The target is an HTH cro/C1-type domain-containing protein: MKTTFGEYIRLLRNKNELTLTQLAAKLDLDSANLSKIENGKRDFDEKRLPKLAKIFKLNLTELRNEYVTDQIGKHIYETNCTKQLLQVAEEKAEYRRKLNKTLQA

The starting antibody Fv, numbered sequentially along each chain: VH: QVHLVQSGAEVKEPGSSVTVSCKASGGSLYEYTISWVRQAPGQGLEWMGGILLLRGKRTSAQRFQGRVTFTADESTTTVYMDLSSLRSDDTAVYYCARAKLKFAFAEKDESDEDRYSWGQGTLVTVSS VL: EIVMTQSPATLSLSSGERATLSCRASRSVGDDLAWYQQKPGQAPRLLIYDASNRATGFSARFAGSGSGTEFTLTISSLQSEDSAIYYCQQYVDGLLLTFGQGTKVEIK

This is the structural model for those sequences.
């Protein structure tokens, strides 16, 4: 069953027996803000990913990948993006990769 | 290994209630969806409902609405199914089952049994 | 609610034959489909998950395929121990689960 990044934070918090207030304090957030993030009502700030990784002793690269895949999935859902449109989006991403290589070469 | 152990068989009078427990070993109840499924003698599998603690959700199948309640005790990693107003056609084997929540880069090396498991079943007999 | 419909109700074949079981969903379930094998007096046993992934302990004779609304379980060379009832099950929502009515596979 698929999940959101906010749900991943909630899972980490509960597995480590932390209250909402305790984790919010560790992240320099108030508990209401963290609650909204966990429920998917507010985006987690990417700048806080290193702190989240330190709190739960996670690999930052893997955590960032979890975050990014959720953000992409959310955008696909919100825009009703079709598989055809996703194919075009990937072609545009490849063009940007080639353009950056040309500019740096 | 991850196992679901259910409470023992019960014989009940019509009109009474039954509680079936399902204790999970290993992991947190927040890692799973827990479902209840029953099977009357000679019949197919019937989903009754379940609980998803991570989302704060409990759902029951419409035919059991008003008669079934699902609860959880996080400290003992145990979930409960309460079925009230029992009648003879509630005679069945009641199973708990769980499915692990899927995250993109976590838990990739888990066995199939760690991800999907069923309890051994609990026979509830409602006397006629 | 997503209704799962299996066909045929009973499949009676000789040992060594190829069995094909069908499962249709009333709405798309993507790849969130499982197949279960249940033998008399036993709990259901997970056979296929995520439409096509075979669970540990099952022979390569078992193969799942399909996505969306149409799914197939194939047993390439039917053995006597494969006699059972097979159920498909969707888990798109993870909490609203529905089962097909089952296909009984018998050896003549």
């Amino acid at each position: 069953m698929k999940t959101t990044f906010g749900e991943y934070i909630r899972l980490l918090r509960n597995k480590n027996e932390l209250t909402l207030t305790q984790l919010a304090a560790k992240l320099d957030l108030d508990s209401a803000n963290l609650s909204k993030i966990e429920n998917g009502k507010r985006d987690f700030d990417e700048k806080r990913l290193p702190k989240l990784a330190k709190i739960f002793k996670l690999n930052l690269t893997e955590l960032r990948n979890e975050y990014v895949t959720d953000q992409i999935g959310k955008h696909i859902y919100e825009t009703n993006c079709t598989k055809q449109l996703l194919q075009v989006a990937e072609e545009k991403a490849e063009y940007r990769r080639k353009l950056n290589k040309t500019l740096q070469a | 290994q991850v196992h679901l152990v259910q409470s023992g068989a019960e014989v009940k009078e019509p009109g009474s209630s039954v509680t079936v427990s399902c204790k999970a070993s290993g992991g947190s109840l927040y890692e799973y969806t827990i479902s209840w499924v029953r099977q009357a003698p000679g019949q197919g599998l019937e989903w009754m409902g379940g609980i998803l603690l991570l989302r704060g959700k409990r759902t029951s199948a419409q035919r059991f609405q008003g008669r079934v309640t699902f609860t959880a005790d996080e400290s003992t990693t145990t979930v409960y199914m309460d079925l009230s107003s029992l009648r003879s056609d509630d005679t069945a084997v009641y199973y708990c089952a769980r499915a692990k929540l899927k995250f993109a880069f976590a838990e990739k090396d888990e066995s199939d049994e760690d991800r999907y498991s069923w309890g051994q079943g609990t026979l509830v007999t409602v006397s006629s | 609610e997503i209704v799962m419909t299996q066909s045929p109700a009973t499949l009676s074949l000789s040992s060594g034959e190829r069995a094909t079981l069908s499962c249709r969903a009333s709405r798309s379930v993507g790849d969130d489909l499982a197949w279960y094998q249940q033998k008399p007096g036993q709990a259901p046993r997970l056979l296929i998950y995520d439409a096509s992934n075979r669970a540990t302990g099952f022979s390569a004779r078992f193969a799942g395929s399909g996505s969306g609304t149409e799914f197939t379980l194939t047993i390439s060379s039917l053995q006597s121990e494969d006699s059972a009832i097979y159920y498909c099950q969707q888990y798109v929502d993870g909490l609203l689960l529905t089962f097909g009515q089952g296909t009984k596979v018998e050896i003549k």

Every structure and every effect on binding described here comes from computation rather than experiment.

Q: What does VH L54Q/F103N/F105S do? In CDR-H2, L54 rests on target E7, R10 and L11. In CDR-H3, F103 lies against target T3, Y8 and L11, and F105 against target N65 and T69.

A: Computed binding drops sharply, so the starting design remains the parent, the design on which new edits are made. The variant has no reliable pose. Replacing three hydrophobic side chains with polar ones probably removes much of the packing against the target's helices.

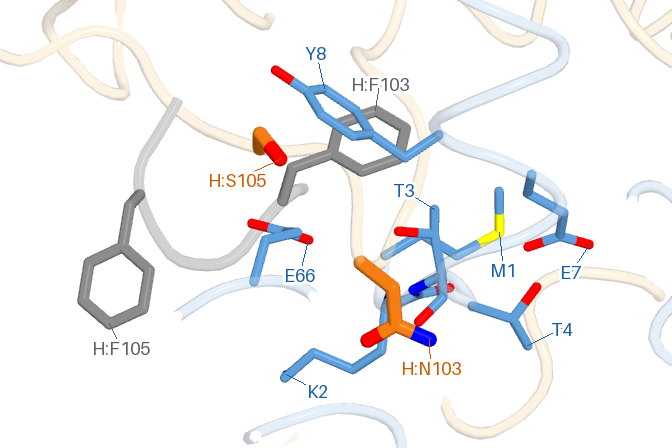
VH F103N/F105S on the parent's pose near target T3, Y8 and E66, with old side chains gray, new ones orange and target residues blue. In every panel, a dashed line is a polar contact in that particular model; the text counts only contacts that most of the models share.

Q: How about VH L54V/L101F/F103N? Besides the same L54 and F103, this involves CDR-H3 L101, which touches target M1 and T3.

A: Computed binding goes far down, and the edits are dropped. No dependable pose emerges. A ring at VH 101 apparently cannot make up for the other two edits, and it may do harm of its own.

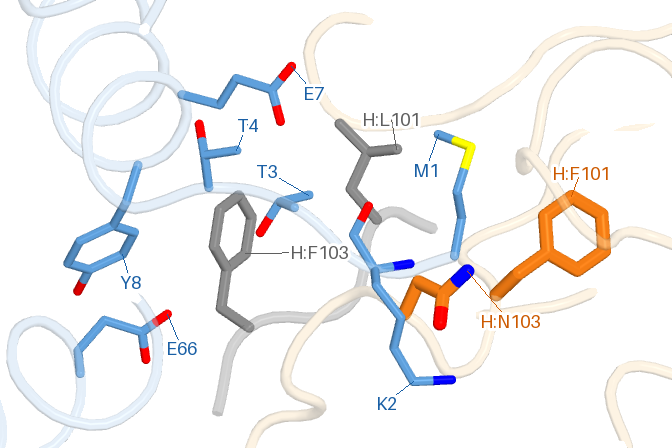
VH L101F/F103N on the parent's pose near target M1, T3 and Y8.

Q: What happens with VH T33V/L54R/R55K? T33 grazes target M1. R55, next to L54 in CDR-H2, forms a salt bridge with target E7 and a hydrogen bond to the target K2 backbone.

A: The parent stays, as computed binding falls steeply. The pose is uncertain, but arginine at VH 54 could be repelled by target R10. Lysine at VH 55 keeps the charge while losing the forked tip that helps arginine hold two partners.

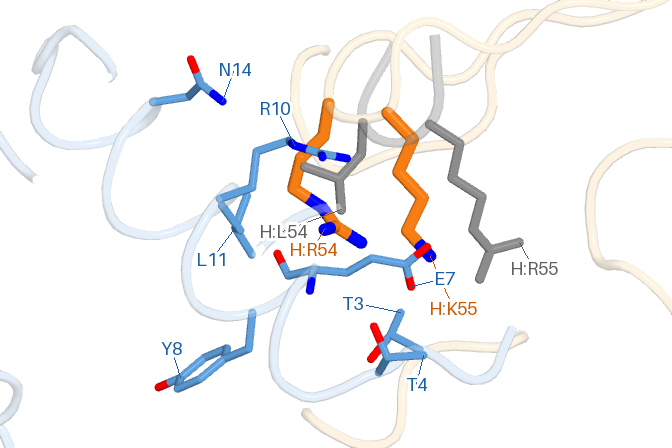
VH L54R/R55K on the parent's pose near target E7, R10 and L11.

Q: What about VH L54A/F103N with VL D93I? Both VH residues lean on target L11, while D93 in CDR-L3 only brushes target M1.

A: A large loss of computed binding rules this out, and the contacts cannot be read with confidence. A hydrophobic residue at the rim is probably no substitute for packing at the center.

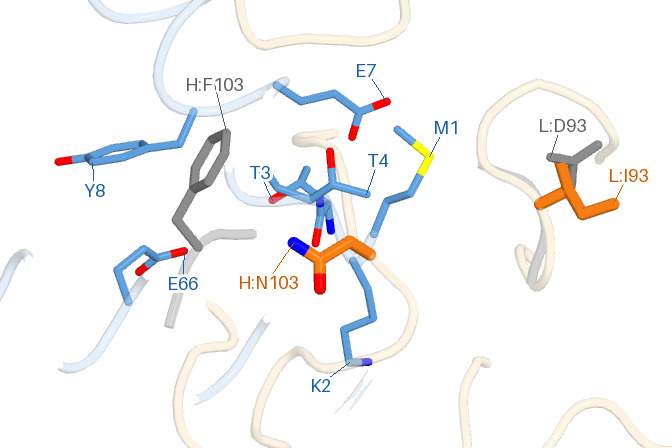
VH F103N and VL D93I on the parent's pose near target M1, T3 and Y8.

Q: How does VH Y30W/R55K/K102G fare? Y30 in CDR-H1 touches target N14, and R55 pairs with target E7. K102 in CDR-H3 lies along target M1 and K2, its backbone hydrogen bonding to target M1 and T3.

A: Computed binding is much lower, and the parent is kept. With no settled pose, the cause is unclear. Glycine may loosen the loop, and lysine may fail to reproduce arginine's bonds.

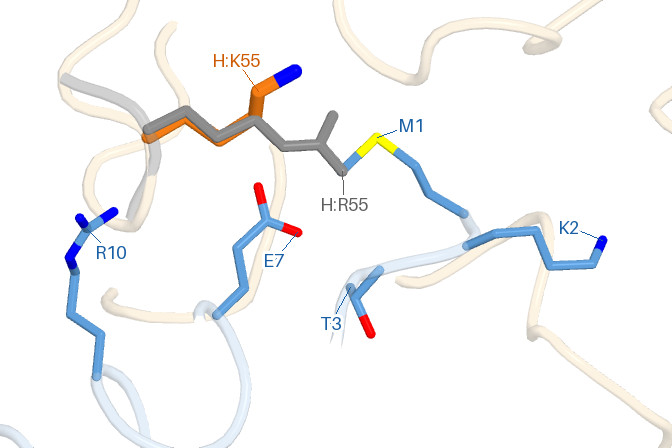
VH R55K on the parent's pose near target K2 and E7.

Q: What follows from VH Y30N/L54R/F105L? Y30 and L54 sit on the target helix carrying R10 and N14, and F105 on the one carrying N65 and T69.

A: Computed binding goes down heavily, so nothing carries forward. The binder cannot be placed reliably. Losing two rings and adding a positive charge near target R10 could each contribute.

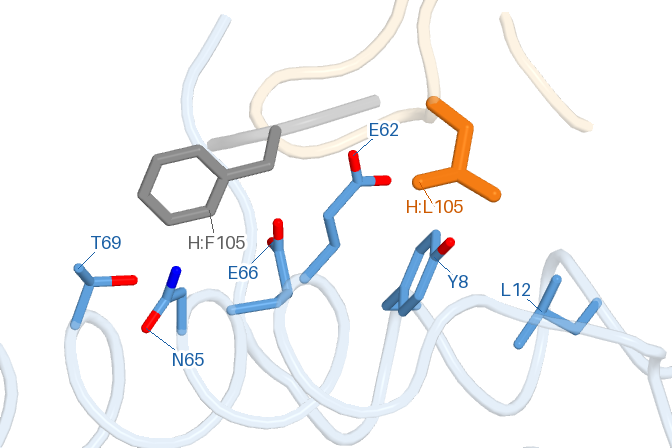
VH F105L on the parent's pose near target N65, E66 and T69.

Q: And VH R55N/F105I with VL D32F? VH R55 and VL D32, in CDR-L1, form salt bridges with target E7 and K2 respectively. VH F105 covers target N65 and T69.

A: This step cuts computed binding severely and is discarded. No trustworthy pose results, but neutral side chains cannot keep either salt bridge, which likely explains part of the loss.

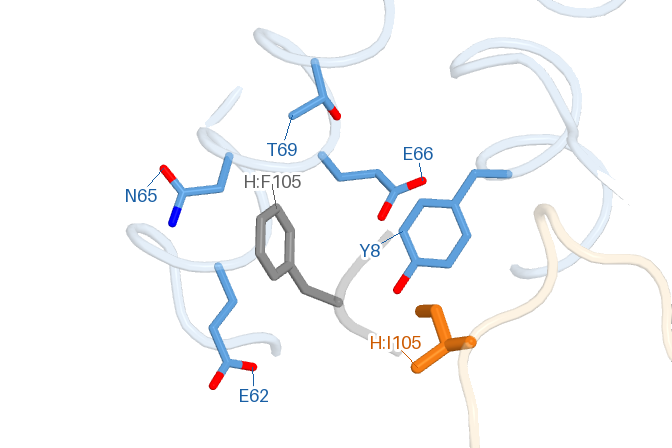
VH F105I on the parent's pose near target N65, E66 and T69.

Q: What comes of VH Y30F/L101I with VL D32E? VH Y30 touches target N14, VH L101 touches target M1 and T3, and VL D32 pairs with target K2.

A: Computed binding goes up strongly, and this becomes the parent. VH F30 still meets target N14, VH I101 keeps only target M1, and VL E32 trades the salt bridge for a hydrogen bond to the target M1 backbone. Elsewhere, the VH A106 backbone gains a hydrogen bond to target E66, VH L54 leaves target E7, and VH K102 loses its packing and hydrogen bond with target M1.

Isoleucine branches close to the backbone and may reseat CDR-H3 slightly. Still, the contacts do not explain so large a gain, and no single edit can be credited.

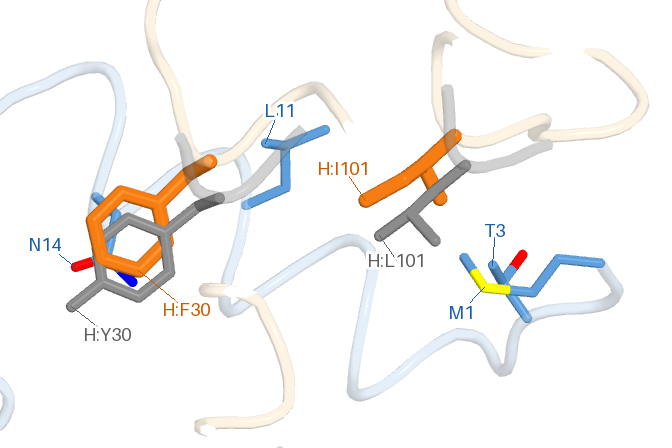
VH Y30F/L101I with target M1, T3, L11 and N14.

Q: What does VH F30Y/K102T/A106V do? F30 lies on target N14, and the K102 backbone bonds to target T3. A106 in CDR-H3 touches target Y8 and bonds through its backbone to target E66.

A: Computed binding goes up, and all three edits pass into the new parent. VH V106 keeps alanine's contacts and also packs against target E62 and E66. VH T102 preserves the backbone bond, and the restored VH Y30 stays on target N14.

Valine's two extra methyl groups plausibly fill space between the target's helices, where even glutamates offer carbon atoms to pack on. Threonine also removes a positive charge from the neighborhood of target K2. Either effect could help.

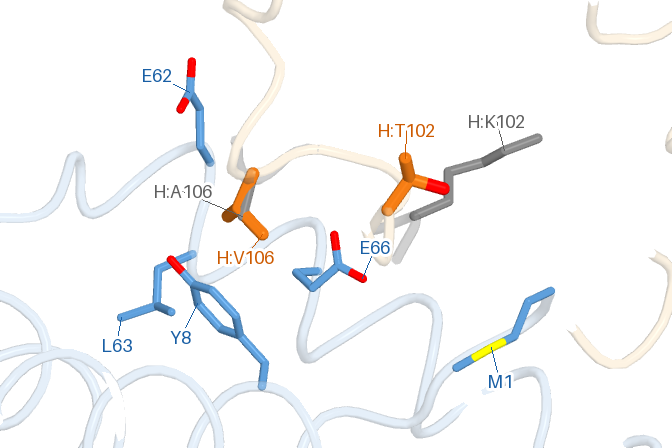
VH K102T/A106V with target M1, Y8, E62 and E66.

Q: How about VH V106R/E107W with VL G94I? VH V106 nestles among target Y8, E62 and E66. VH E107 hydrogen bonds to target Y8 and pairs with target K15, while VL G94 skims target M1.

A: Computed binding plunges, leaving the parent in place. The pose is unresolved. Arginine may be too long for valine's niche, and tryptophan cannot supply the salt bridge.

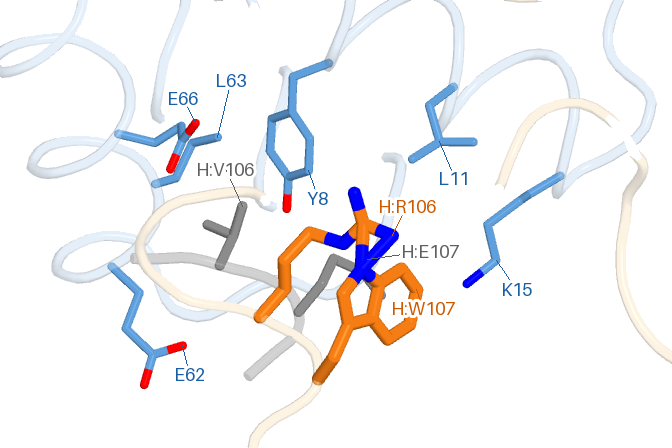
VH V106R/E107W with target Y8, K15, E62 and E66.

Q: What happens with VH F105I and VL D93A/G94A? VH F105 rests on target N65 and T69, and both VL residues are at the fringe of target M1.

A: Computed binding goes down a long way, and the edits are set aside. VH I105 keeps its backbone bond to target E66 and packs against target E62, N65 and E66, but misses T69. VL A94 touches target M1, while VL A93 has no lasting contact. VH F103 loses target E7 and E66, and VH E107 loses its salt bridge. This suggests a shifted CDR-H3, though the VL edits may share responsibility.

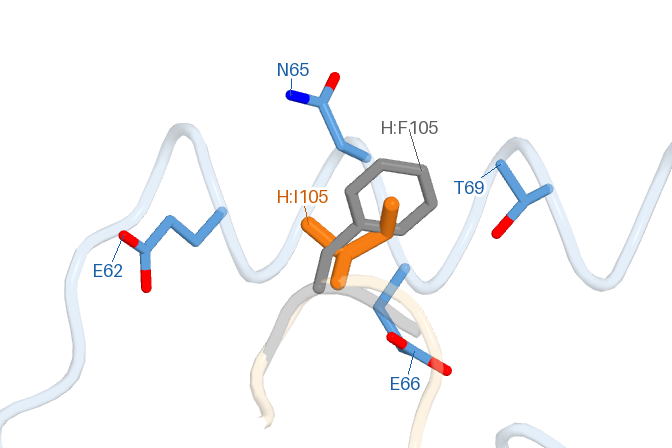
VH F105I with target E62, N65, E66 and T69.

Q: How does VH Y30Q/E31Y/F103S fare? Y30 meets target N14, and E31 touches target L11 and forms a salt bridge with target K15. In this parent, F103 spans target T3, E7, Y8, L11 and E66.

A: The parent holds, because computed binding is far lower. No clear pose is found. Serine likely leaves a cavity where the ring was, and tyrosine gives up the charge pairing.

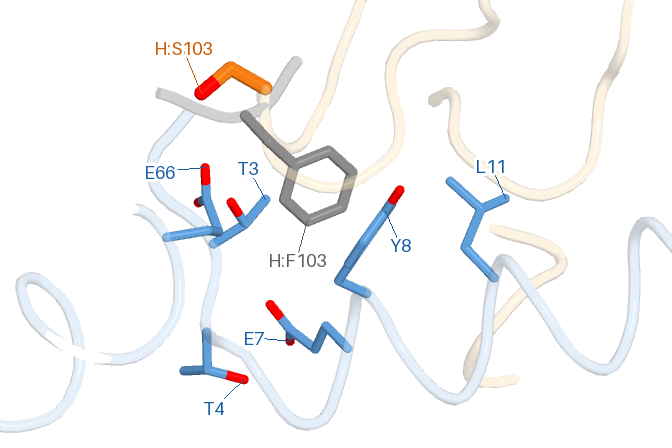
VH F103S on the parent's pose near target T3, Y8 and L11.

Q: What about VH R55H/F103L with VL G94L? VH R55 holds target M1, K2 and E7, VH F103 sits at the center of the site, and VL G94 is just within reach of target M1.

A: Computed binding falls sharply and the variant is dropped. Its placement is uncertain. Histidine is short and mostly neutral, probably a poor partner for target E7, while leucine lacks phenylalanine's broad, flat face.

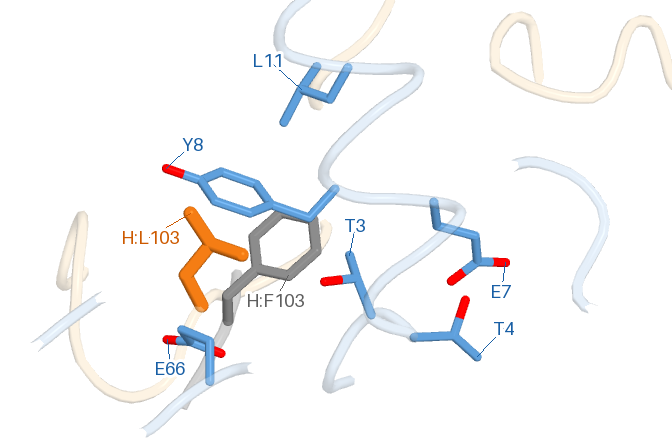
VH F103L with target T3, E7, Y8 and L11.

Q: What follows from VH Y30T/F103R with VL V92F? VH Y30 contacts target N14, VH F103 covers the patch around target Y8 and L11, and VL V92 brushes target M1.

A: The result is a steep drop in computed binding, with no change of parent. The pose is unreliable, but burying a charge against that largely nonpolar patch is likely costly, even with target glutamates nearby.

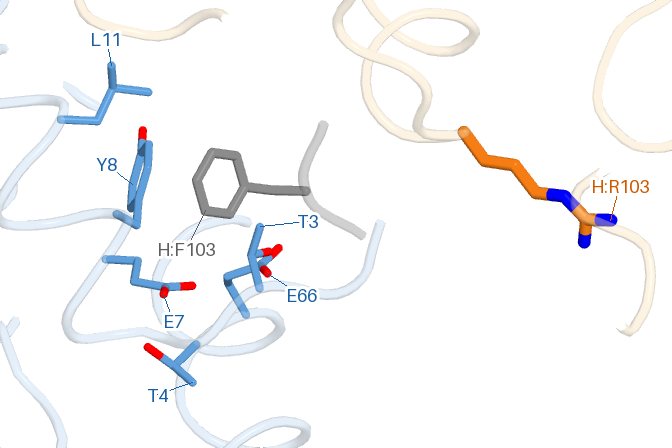
VH F103R on the parent's pose near target E7, Y8, L11 and E66.

Q: What does VH F103L/A104P/F105Y do? All three residues meet target E66, F103 by packing and the other two through backbone hydrogen bonds.

A: It sends computed binding far down and is not kept. VH L103 reaches only target Y8 and L11. VH P104 packs against target Y8 and E66, and its backbone now bonds to Y8. VH Y105 lies on target E62, N65 and E66, without T69 or its backbone bond. Among other shifts, VH T102 loses its bond to target T3.

Proline has no backbone NH to offer a glutamate, so losing the hydrogen bonds to target E66 is a plausible cause, alongside the smaller side chain at VH 103.

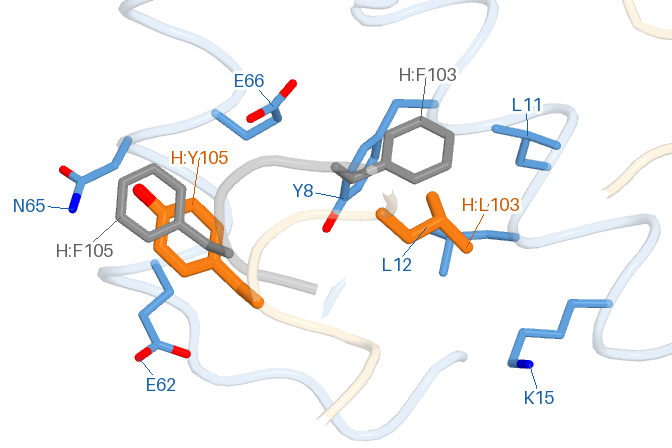
VH F103L/F105Y near target Y8, L11, N65 and E66, with the parent laid onto the new pose.

Q: And VH E31Q/R55N/F103R? E31 pairs with target K15 and R55 with target E7, while F103 packs on the same target helix.

A: Computed binding goes down greatly, and the parent is retained. No pose is firm enough to interpret. Removing two salt bridges while charging the hydrophobic center probably compounds the damage.

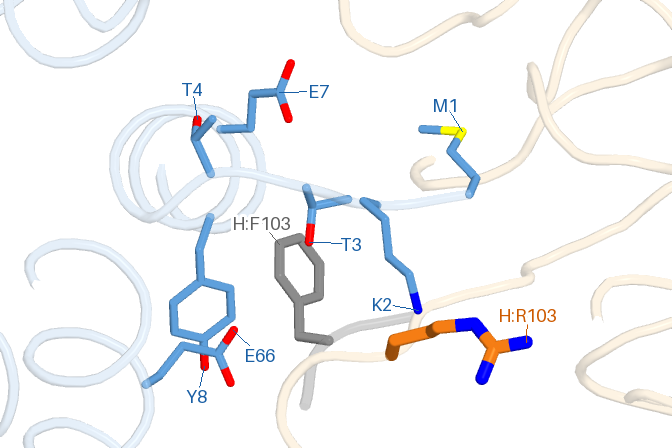
VH F103R on the parent's pose near target T3, E7 and Y8.

Q: What comes of VH T33S/R55E/K108E? T33 and K108 lightly touch target M1 and E62 respectively, and R55 links target E7 with the target K2 backbone.

A: Computed binding ends up much lower, so the edits are rejected. VH E55 sits against target E7, negative beside negative, and VH S33 and E108 make no steady contact. VH T102 switches its hydrogen bonding from target T3 to M1, VH F103 leaves target T3, and VH E31 loses its salt bridge. Repulsion at target E7 is the likeliest cause, though it is not tested alone.

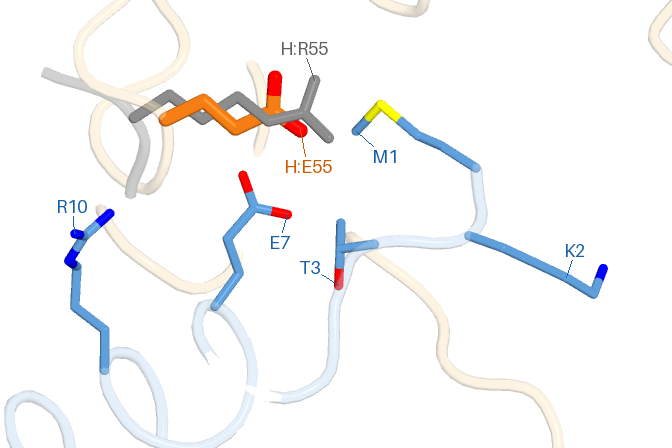
VH R55E with target M1, K2, E7 and R10.

The best design overall carries VH L101I/K102T/A106V and VL D32E, and its computed binding is far above that of the start: VH: QVHLVQSGAEVKEPGSSVTVSCKASGGSLYEYTISWVRQAPGQGLEWMGGILLLRGKRTSAQRFQGRVTFTADESTTTVYMDLSSLRSDDTAVYYCARAKITFAFVEKDESDEDRYSWGQGTLVTVSS VL: EIVMTQSPATLSLSSGERATLSCRASRSVGDELAWYQQKPGQAPRLLIYDASNRATGFSARFAGSGSGTEFTLTISSLQSEDSAIYYCQQYVDGLLLTFGQGTKVEIK

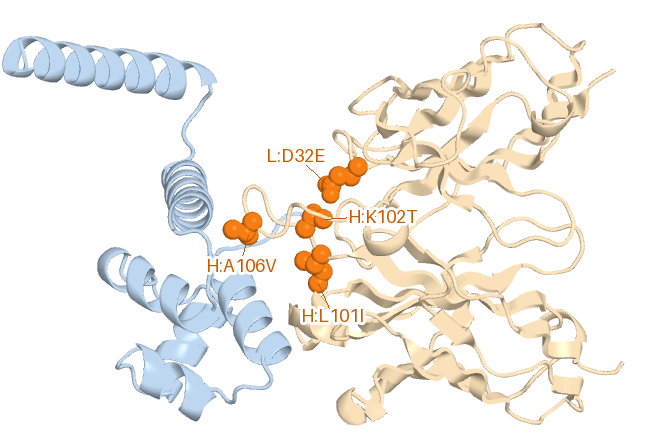
The final complex, with the target pale blue, the binder pale orange and side chains that differ from the start as orange spheres.

For this target, the predictions favor a hydrophobic CDR-H3 that spans two helices. Phenylalanine at VH 103 covers target T3, E7, Y8, L11 and E66, another at VH 105 reaches target N65 and T69, and a compact valine at VH 106 fits among target Y8, E62 and E66. The backbone of VH 104 to 106 hydrogen bonds to target E66, and that of VH T102 to target T3. Leucine at VH 54 extends the packing to target R10 and L11, while VH L52 and I101 rest on target M1.

Around this core, the predictions favor matching charges: arginine at VH 55 for target E7, and glutamates at VH 31 and 107 for target K15. VL E32 bonds to the target M1 backbone, and either tyrosine or phenylalanine at VH 30 suits target N14.

Because the edits always come in groups, advice on any one position is an inference. The predictions nonetheless argue against replacing either CDR-H3 phenylalanine or VH R55, shrinking VH L54 or making it polar, placing proline at VH 104, and putting bulky residues at VH 106 and 107. They favor modest changes in shape beside these anchors, with the anchors left intact.